Q: The target is a putative transcriptional regulator: MNANLAPKKLRVRASVLDQARRLCGFTSDEQLGAELGLSSTTVRNLRHGRTSPTLITALKISRLAGVPIEGLIVEQADESAPAA

The starting antibody Fv, numbered sequentially along each chain, is: VH: QVQLVQSGGEVKKPGASVKVSCKASGYTFTYSSISWVRQAPGQGLEWMGWILLRSGVANYEQKFQGRVTMTTDTSTGTAYMELRSLTSDDTAVYYCARSYYKLVNGQPELQGQVWGQGTTVTVSS VL: DIQLTQSPDSLAVSLGERATINCKSSQSLLDDDTGEEKLAWYQQKPGQPPKLLIYWASIRLSGVPDRFSGSGSGTDFTLTISSLQAEDVAVYYCQQFHDDPQTFGGGTKVDIK

Predicted starting complex, target first:
Amino acid sequence: MNANLAPKKLRVRASVLDQARRLCGFTSDEQLGAELGLSSTTVRNLRHGRTSPTLITALKISRLAGVPIEGLIVEQADESAPAA
Amino acid sequence: QVQLVQSGGEVKKPGASVKVSCKASGYTFTYSSISWVRQAPGQGLEWMGWILLRSGVANYEQKFQGRVTMTTDTSTGTAYMELRSLTSDDTAVYYCARSYYKLVNGQPELQGQVWGQGTTVTVSS
Amino acid sequence: DIQLTQSPDSLAVSLGERATINCKSSQSLLDDDTGEEKLAWYQQKPGQPPKLLIYWASIRLSGVPDRFSGSGSGTDFTLTISSLQAEDVAVYYCQQFHDDPQTFGGGTKVDIK
């Protein structure tokens, strides 16, 4: 039974995005996005766990927040996992 | 302790340009934004825009689009604001500002906001 | 653009009495993503740059006396000085940083009566 083994997606911890924003002195996701090379919409999607970061994006966030990559990533159950 | 030190006051003729510098000292924040705000004599505060110190990406208030250029020099930690095609309406004190954080128990907390001392620009014929 | 309307334009308050300054926004300043109210309060004395007192509508910056408090949400915000001191004579500004362009209120001059 594979339901308990559903694939997991890697997501960014929202608190790490907030830490990056605050440590850099940014007041908005527009400013954070500009630093990351992303739109504010893309930043919000990352914050709400809707999308996974690219490796480059994860590295940039890691540097801005002062958190190693393994500390900024969470595993999230894949919503597309098949029903039992 | 973080300080923002601005360049000295200037007197300009209409149609000229002015470039104001804003240098961070005491603490280097390569990943920080600098906001520029001006204040005409006897008037309130007017936001001009921000610039990201490391990347140089800027966002300007619409009334200044086409006349303002904000730049950075990351090697010196200095932000610049250049305003072109000056008129008497541009007579003001120009400020730079940034927020600063300190780690408290391993977490960043907003400690304050630092303002430069202001740069008086006078535009007169 | 978000417009901020401060009231009153000026007020005179006796030493030790309460001063109340209002700031009304043309749009909500609530950040739906973070739950933060994106409003700040500043004090400015003649010849000095502004000084941040309150951010996120109600959070007092470290070192700011506790007689200063901010309240409100959405579009209506208040700065209160519970017991006015001589050093509180200044102009006070609200600022929104919810949207660019960021904007300031017109200011409220506070004097001793």
């Amino acid at each position: 039974m594979n339901a308990n083994l559903a694939p997991k997606k890697l997501r960014v911890r929202a608190s790490v995005l907030d830490q990056a924003r605050r440590l850099c002195g940014f007041t908005s996701d527009e400013q954070l996005g500009a630093e990351l090379g992303l739109s504010s919409t893309t930043v919000r999607n990352l914050r709400h766990g809707r999308t996974s970061p690219t490796l480059i994006t994860a590295l940039k966030i890691s540097r801005l927040a002062g958190v190693p990559i393994e500390g900024l990533i969470v595993e999230q159950a894949d919503e597309s996992a098949p029903a039992a | 302790q973080v300080q923002l030190v601005q360049s000295g006051g200037e007197v300009k003729k209409p149609g000229a340009s002015v470039k104001v510098s804003c240098k961070a000292s005491g603490y280097t924040f390569t990943y920080s934004s600098i906001s520029w705000v001006r204040q005409a004599p006897g008037q309130g505060l007017e936001w001009m825009g921000w610039i990201l110190l490391r990347s140089g990406v800027a966002n300007y208030e619409q009334k200044f689009q086409g006349r303002v250029t904000m730049t950075t020099d990351t090697s010196t930690g200095t932000a610049y604001m250049e305003l072109r095609s000056l008129t008497s309406d541009d007579t003001a004190v120009y400020y730079c500002a940034r927020s600063y954080y300190k780690l408290v128990n391993g977490q960043p907390e907003l400690q304050g906001q630092v303002w430069g001392q202001g740069t008086t620009v006078t535009v007169s014929s | 653009d978000i417009q901020l309307t401060q009231s009153p334009d000026s007020l005179a308050v006796s030493l030790g009495e309460r001063a109340t300054i209002n700031c009304k926004s043309s749009q909500s300043l609530l950040d739906d993503d973070t739950g933060e109210e994106k409003l700040a309060w500043y004090q400015q004395k003649p010849g000095q740059p502004p000084k941040l007192l309150i951010y996120w509508a109600s959070i007092r910056l470290s070192g700011v006396p506790d007689r200063f408090s901010g309240s409100g949400s959405g579009t209506d915000f208040t700065l209160t000085i519970s017991s006015l001191q001589a050093e509180d004579v200044a102009v006070y500004y609200c600022q929104q940083f919810h949207d660019d362009p960021q904007t300031f209120g017109g200011g409220t001059k506070v004097d001793i009566k």

All structures and binding effects here are computed, and none has been measured.

What does the mutant with VH S99V, Y101R and E109T do?

A: Predicted affinity rises sharply, and it becomes the parent. The starting design has no reliable pose. Now VH Val99 rests against target Cys24 and Gly25, Arg101 lies along target Leu23 and hydrogen-bonds to the Leu64 backbone, and Thr109 grazes Leu23. Nonpolar contact and a backbone bond plausibly anchor CDR-H3, though no replacement can be credited alone.

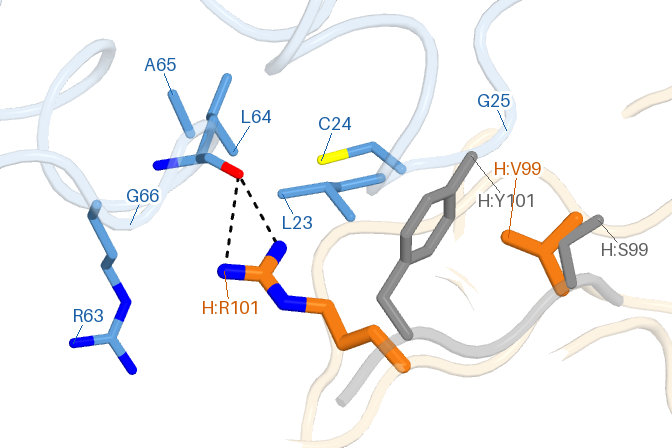
VH Y101R and S99V by target Leu23, Cys24, Gly25 and Leu64, with old side chains (overlaid) gray, new ones orange and target residues blue. These views use one predicted model apiece and draw its polar contacts as dashes; the text goes by what most predictions agree on, which may be fewer bonds.

Q: What about VH S55N with VL K38Y and D100N?

A: This is a much poorer predicted binder, with no dependable pose. In the parent, VL Lys38 bonds to the target's Thr27 backbone, although it sits near the like-charged Arg21. VH Ser55 only brushes the target and VL Asp100 makes no steady contact, so the cause is unclear.

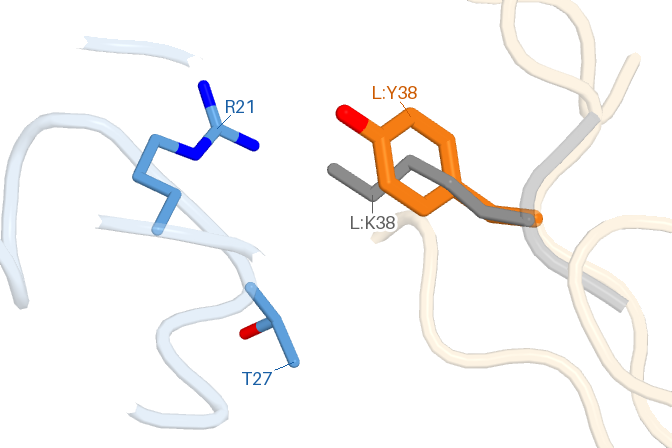
VL K38Y overlaid on the parent's pose, by target Arg21 and Thr27.

Q: And VH Y31V, L52N and R101Y with VL Q102Y?

A: It comes out far behind in the prediction, without a settled pose. The parent's VH Tyr31 covers target Glu35, Arg63 and Leu64, while Leu52 meets target Phe26, Gln31, Ala34 and Glu35. Shrinking the first, making the second polar and removing Arg101 probably strips away too much support.

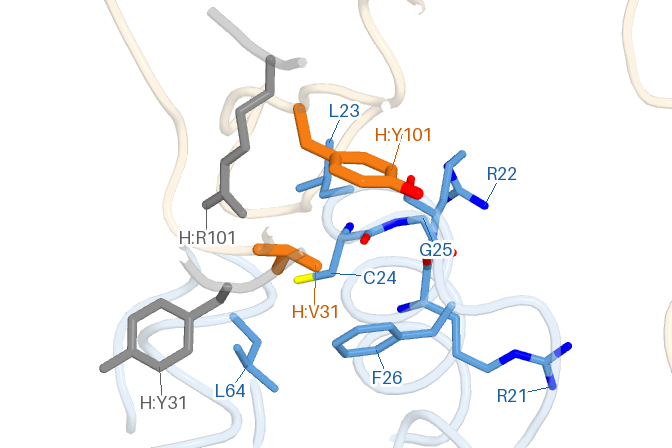
VH R101Y and Y31V overlaid on the parent's pose, by target Leu23, Cys24 and Leu64.

Q: How does VH S55E with VL D31R, T34F and F97R fare?

A: Predicted affinity falls steeply, and no pose holds. VL Asp31 forms a salt bridge with target Arg21 in the parent, so arginine there could turn attraction into repulsion. The mutant also gives up VL Phe97, which lies against target Thr27, and puts a bulky ring where Thr34 meets target Asp18.

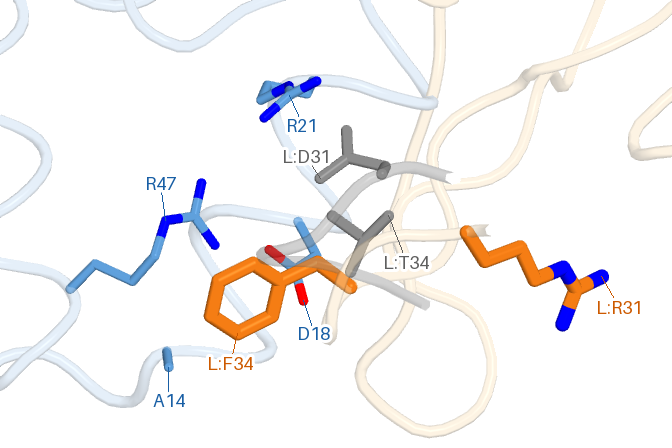
VL T34F and D31R overlaid on the parent's pose, by target Asp18 and Arg21.

Q: What happens with VL Y55W and D100N?

A: The mutant is a poorer predicted binder. Neither old residue touches the target steadily. Framework Trp55 now reaches target Gly25 and Asn100 skims target Glu30, but VH Leu52 loses target Gln31. These small shifts do not clearly explain the decline.

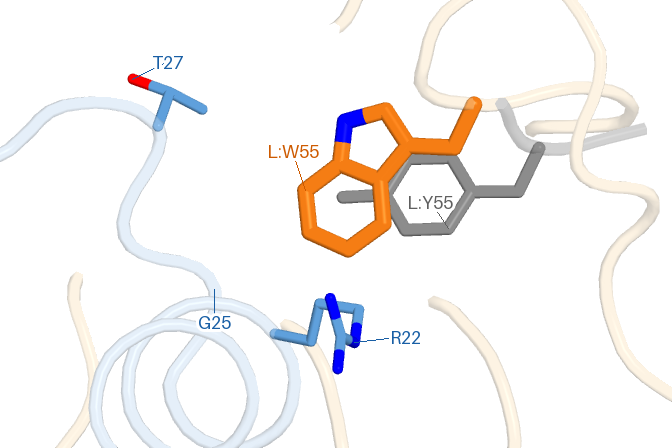
VL Y55W by target Arg22, Gly25 and Thr27.

Q: And VL Y55W with H98Y?

A: This pair comes out ahead in the prediction and becomes the parent. VL Trp55 only grazes target Gly25, and Tyr98, like the histidine, makes no steady contact. The gain may be indirect, through CDR-L1: VL Asp33 reaches target His48, Thr34 meets target Arg47, Glu36 takes over the Arg21 salt bridge from Asp31, and Lys38 no longer sits close to that arginine. Evidently the outcome with Y55W depends on its partner.

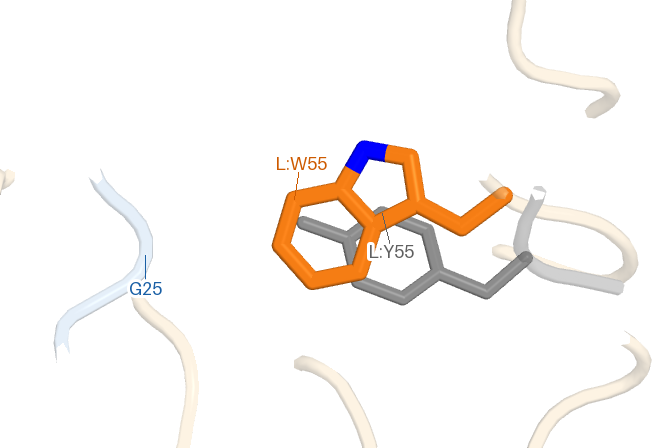
VL Y55W by target Gly25.

Q: What of VH S32F, S33Y and R101H with VL Q102S?

A: Predicted affinity drops a long way. VH Tyr33 touches target Phe26 and Gln31 but lacks Ser33's backbone-to-backbone hydrogen bond with target Cys24, which VH Val99 also stops touching. VH His101 bonds to the backbone of target Arg22 instead of Leu64. The new rings may push the binder off the target loop.

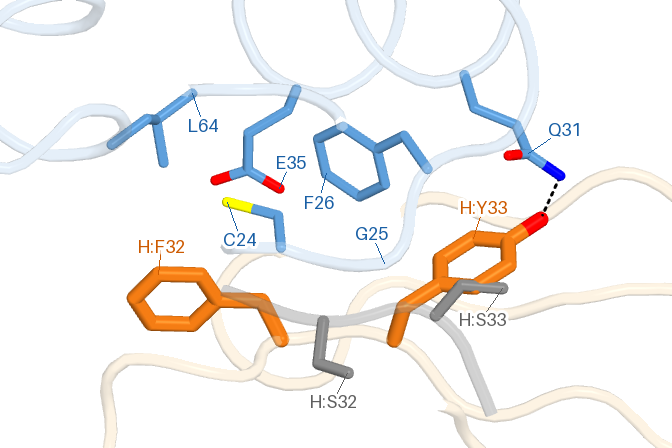
VH S33Y and S32F by target Cys24, Phe26 and Gln31.

Q: How about VL K38Y and D99N?

A: The prediction puts it far behind, with no trustworthy pose. VL Asp99 has no steady contact to lose, while Lys38 bonds to the target's Thr27 backbone. Losing that bond may matter in this setting, but the replacements are not separated.

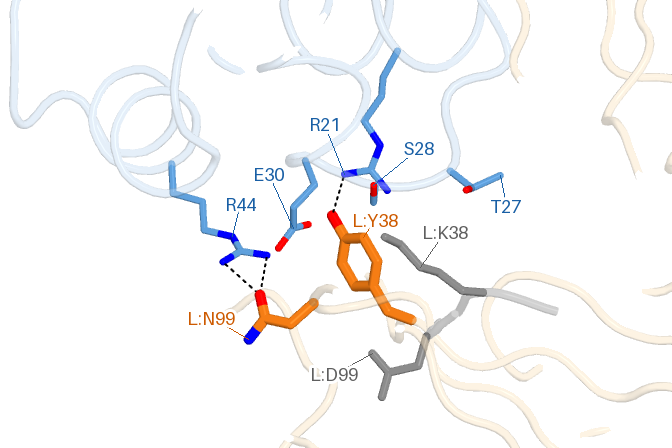
VL K38Y and D99N by target Arg21, Thr27 and Glu30.

Q: And VH Y31N, S32K and R101N with VL F97A?

A: It is a far poorer predicted binder and finds no clear pose. The parent's VH Tyr31 and Arg101 both engage target Leu64, and VL Phe97 meets target Thr27. Their shorter substitutes probably cover too little surface.

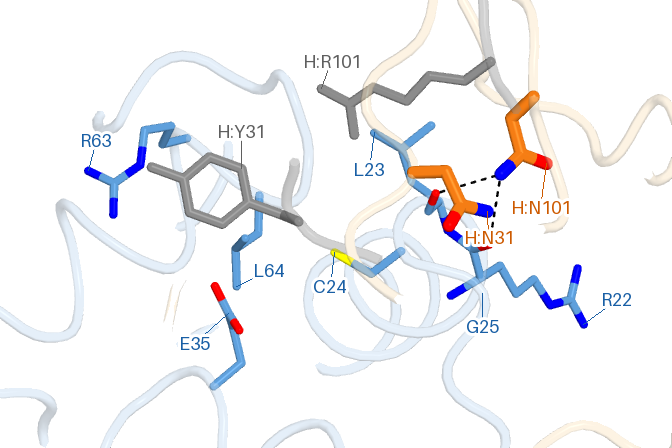
VH R101N and Y31N by target Leu23, Arg63 and Leu64.

Q: What does VH S33A with VL K38Y and D100N give?

A: A large fall in predicted affinity, and an unresolved pose. VH Ser33 bonds to target Cys24 through its backbone, which alanine could also do, and VL Asn100 should ease Asp100's repulsion from target Glu30. Apart from removing VL Lys38 and its Thr27 bond, the mutant offers little explanation.

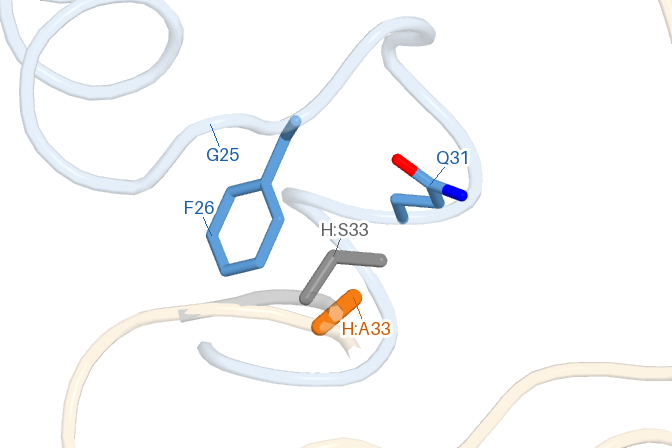
VH S33A by target Gly25, Phe26 and Gln31.

Q: What about VH S33Y, L52V and R101Y with VL D33H?

A: This mutant trails badly in the prediction. VH Val52 keeps leucine's contacts, but Tyr33 and Tyr101 lack the bonds to the target's Cys24 and Leu64 backbones. VL His33 merely touches target His48, where aspartate hydrogen-bonds to it and forms a salt bridge with Arg47. Added ring contact apparently cannot repay these polar losses.

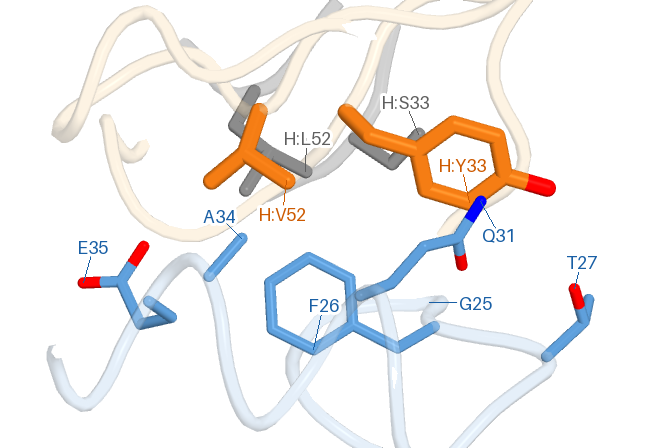
VH L52V and S33Y by target Phe26, Gln31 and Ala34.

Q: And VH Y31F and S33V with VL W56Y?

A: Predicted affinity falls. Locally little changes: VH Phe31 keeps tyrosine's contacts, Val33 retains the bond to target Cys24, and VL Tyr56 still meets target Arg22. The cost may lie elsewhere, as VL Glu36 loses its salt bridge to target Arg21 and Lys38 again approaches that positive charge.

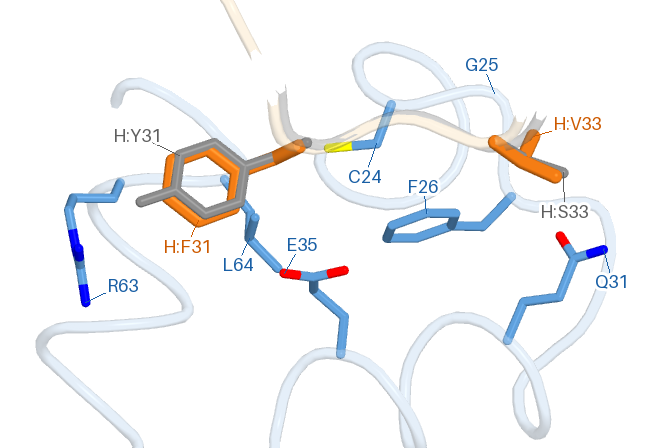
VH Y31F and S33V by target Cys24, Phe26, Arg63 and Leu64.

Q: How does VH S32G with VL E37N, K38Y and W55Y do?

A: It comes out far behind in the prediction, lacking a reliable pose. Of the old residues, only VL Lys38 does more than brush the target. Glycine might loosen CDR-H1, but the contacts single out no cause.

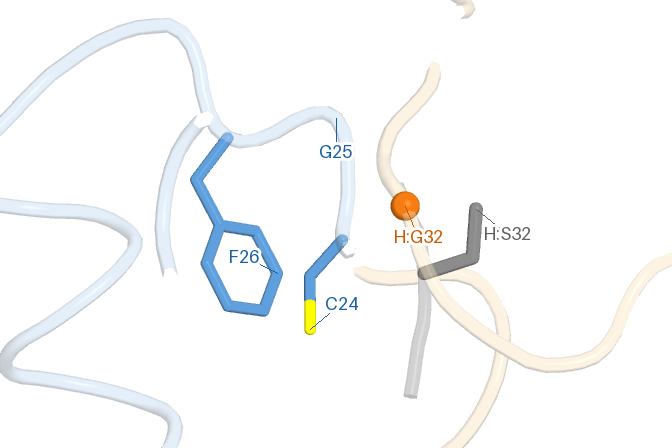
VH S32G by target Cys24, Gly25 and Phe26.

Q: What of VH S32T, V57P and V99L with VL F97N?

A: Predicted binding is much weaker, and the pose becomes uncertain. VH Val99 fits against target Cys24 and Gly25, where leucine may be too long. Proline could distort CDR-H2 where Val57 meets target Ala34, and VL Asn97 removes the ring beside target Thr27.

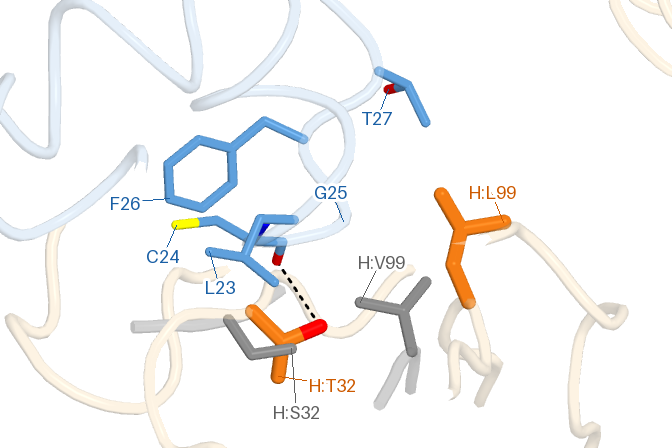
VH V99L and S32T by target Cys24, Gly25 and Phe26.

Q: And VH S33M with VL T34Q and Q102L?

A: This is a much poorer predicted binder. VH Met33 keeps the backbone bond to target Cys24, and VL Gln34 trades contact with target Arg47 for a hydrogen bond to Asp18. However, VL Asp33 loses packing against target Arg44 and His48, and VH Tyr31 leaves target Arg63. The longer side chains may unsettle their neighbours.

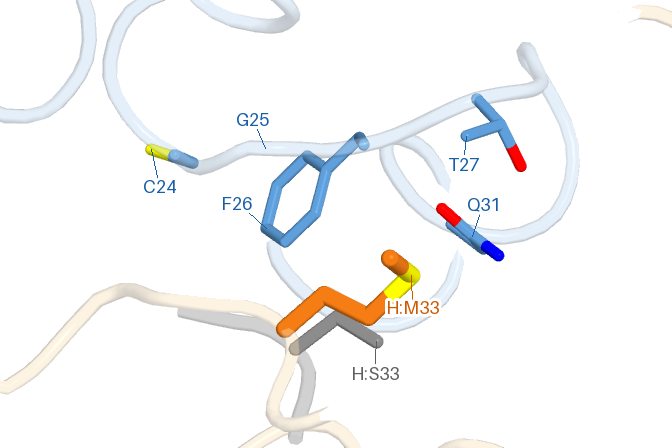
VH S33M by target Cys24, Gly25 and Phe26.

Q: What happens with VH L110V and VL T34S, K38Y and Q102T?

A: Predicted affinity rises, and the mutant becomes the parent. The pose shifts. VL Ser34 leaves target Arg47 to touch Ala14 and hydrogen-bond to Asp18. VL Tyr38 exchanges lysine's Thr27 bond for bonds to target Asp18 and Arg47. VH Val110 and VL Thr102 sit against target Leu23 and Thr27 respectively, which their predecessors only graze. K38Y, present in several losing mutants, thus seems to depend on its companions, perhaps needing the shifted pose.

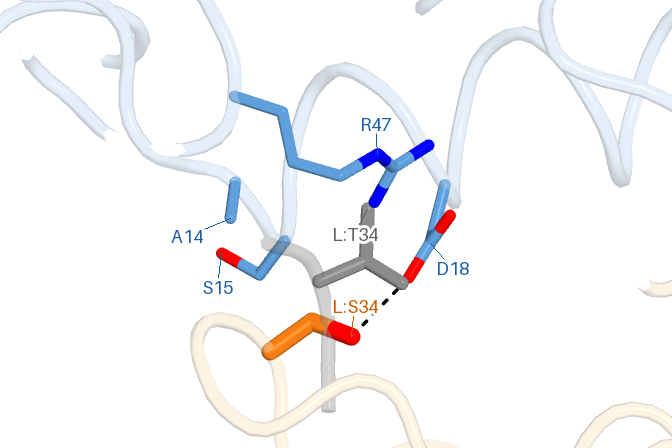
VL T34S, with the old binder overlaid on the new pose, by target Ala14, Asp18 and Arg47.

Q: Which design is best overall?

A: That last mutant, a far better predicted binder than the start, with a confidently modelled interface. It carries VH S99V, Y101R, E109T and L110V, and VL T34S, K38Y, Y55W, H98Y and Q102T: VH: QVQLVQSGGEVKKPGASVKVSCKASGYTFTYSSISWVRQAPGQGLEWMGWILLRSGVANYEQKFQGRVTMTTDTSTGTAYMELRSLTSDDTAVYYCARVYRKLVNGQPTVQGQVWGQGTTVTVSS VL: DIQLTQSPDSLAVSLGERATINCKSSQSLLDDDSGEEYLAWYQQKPGQPPKLLIWWASIRLSGVPDRFSGSGSGTDFTLTISSLQAEDVAVYYCQQFYDDPTTFGGGTKVDIK

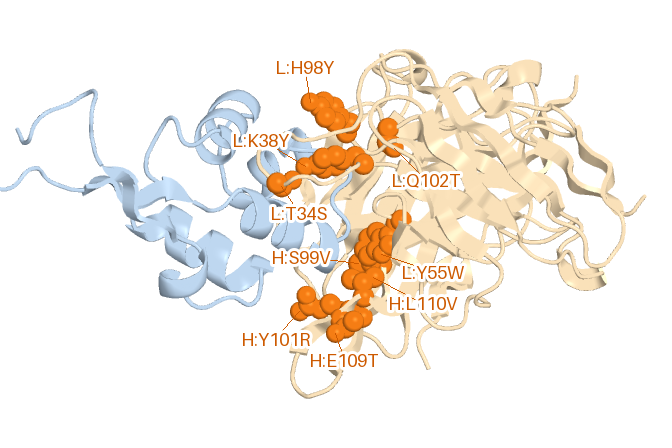
The final complex, with the target pale blue, the binder pale orange and side chains that differ from the start as orange spheres.

Q: What does this target want from a binder?

A: The predictions favor compact contacts around target Leu23 to Gly25, from VH Val99, Val110 and Ser32. Larger hydrophobic residues flank them: VH Tyr31 on target Arg63 and Leu64, VH Trp50 and Leu52 on Gln31 and Ala34, VL Phe97 on Thr27, and VL Trp55 and Trp56 on Arg22.

Charged target residues take complementary partners: VL Asp31 for Arg47, VL Glu36 for Arg22, VH Arg54 for Glu35, and the hydroxyls of VL Ser34 and Tyr38 for Asp18. VL Asp33 bonds to target His48.

The predictions disfavor mutants that replace VH Ser32, Ser33 or Tyr31, VL Phe97 or the CDR-L1 aspartates. The same goes for VH Arg101, although it has no steady contact in the final pose. All these replacements come in groups, so each preference is tentative.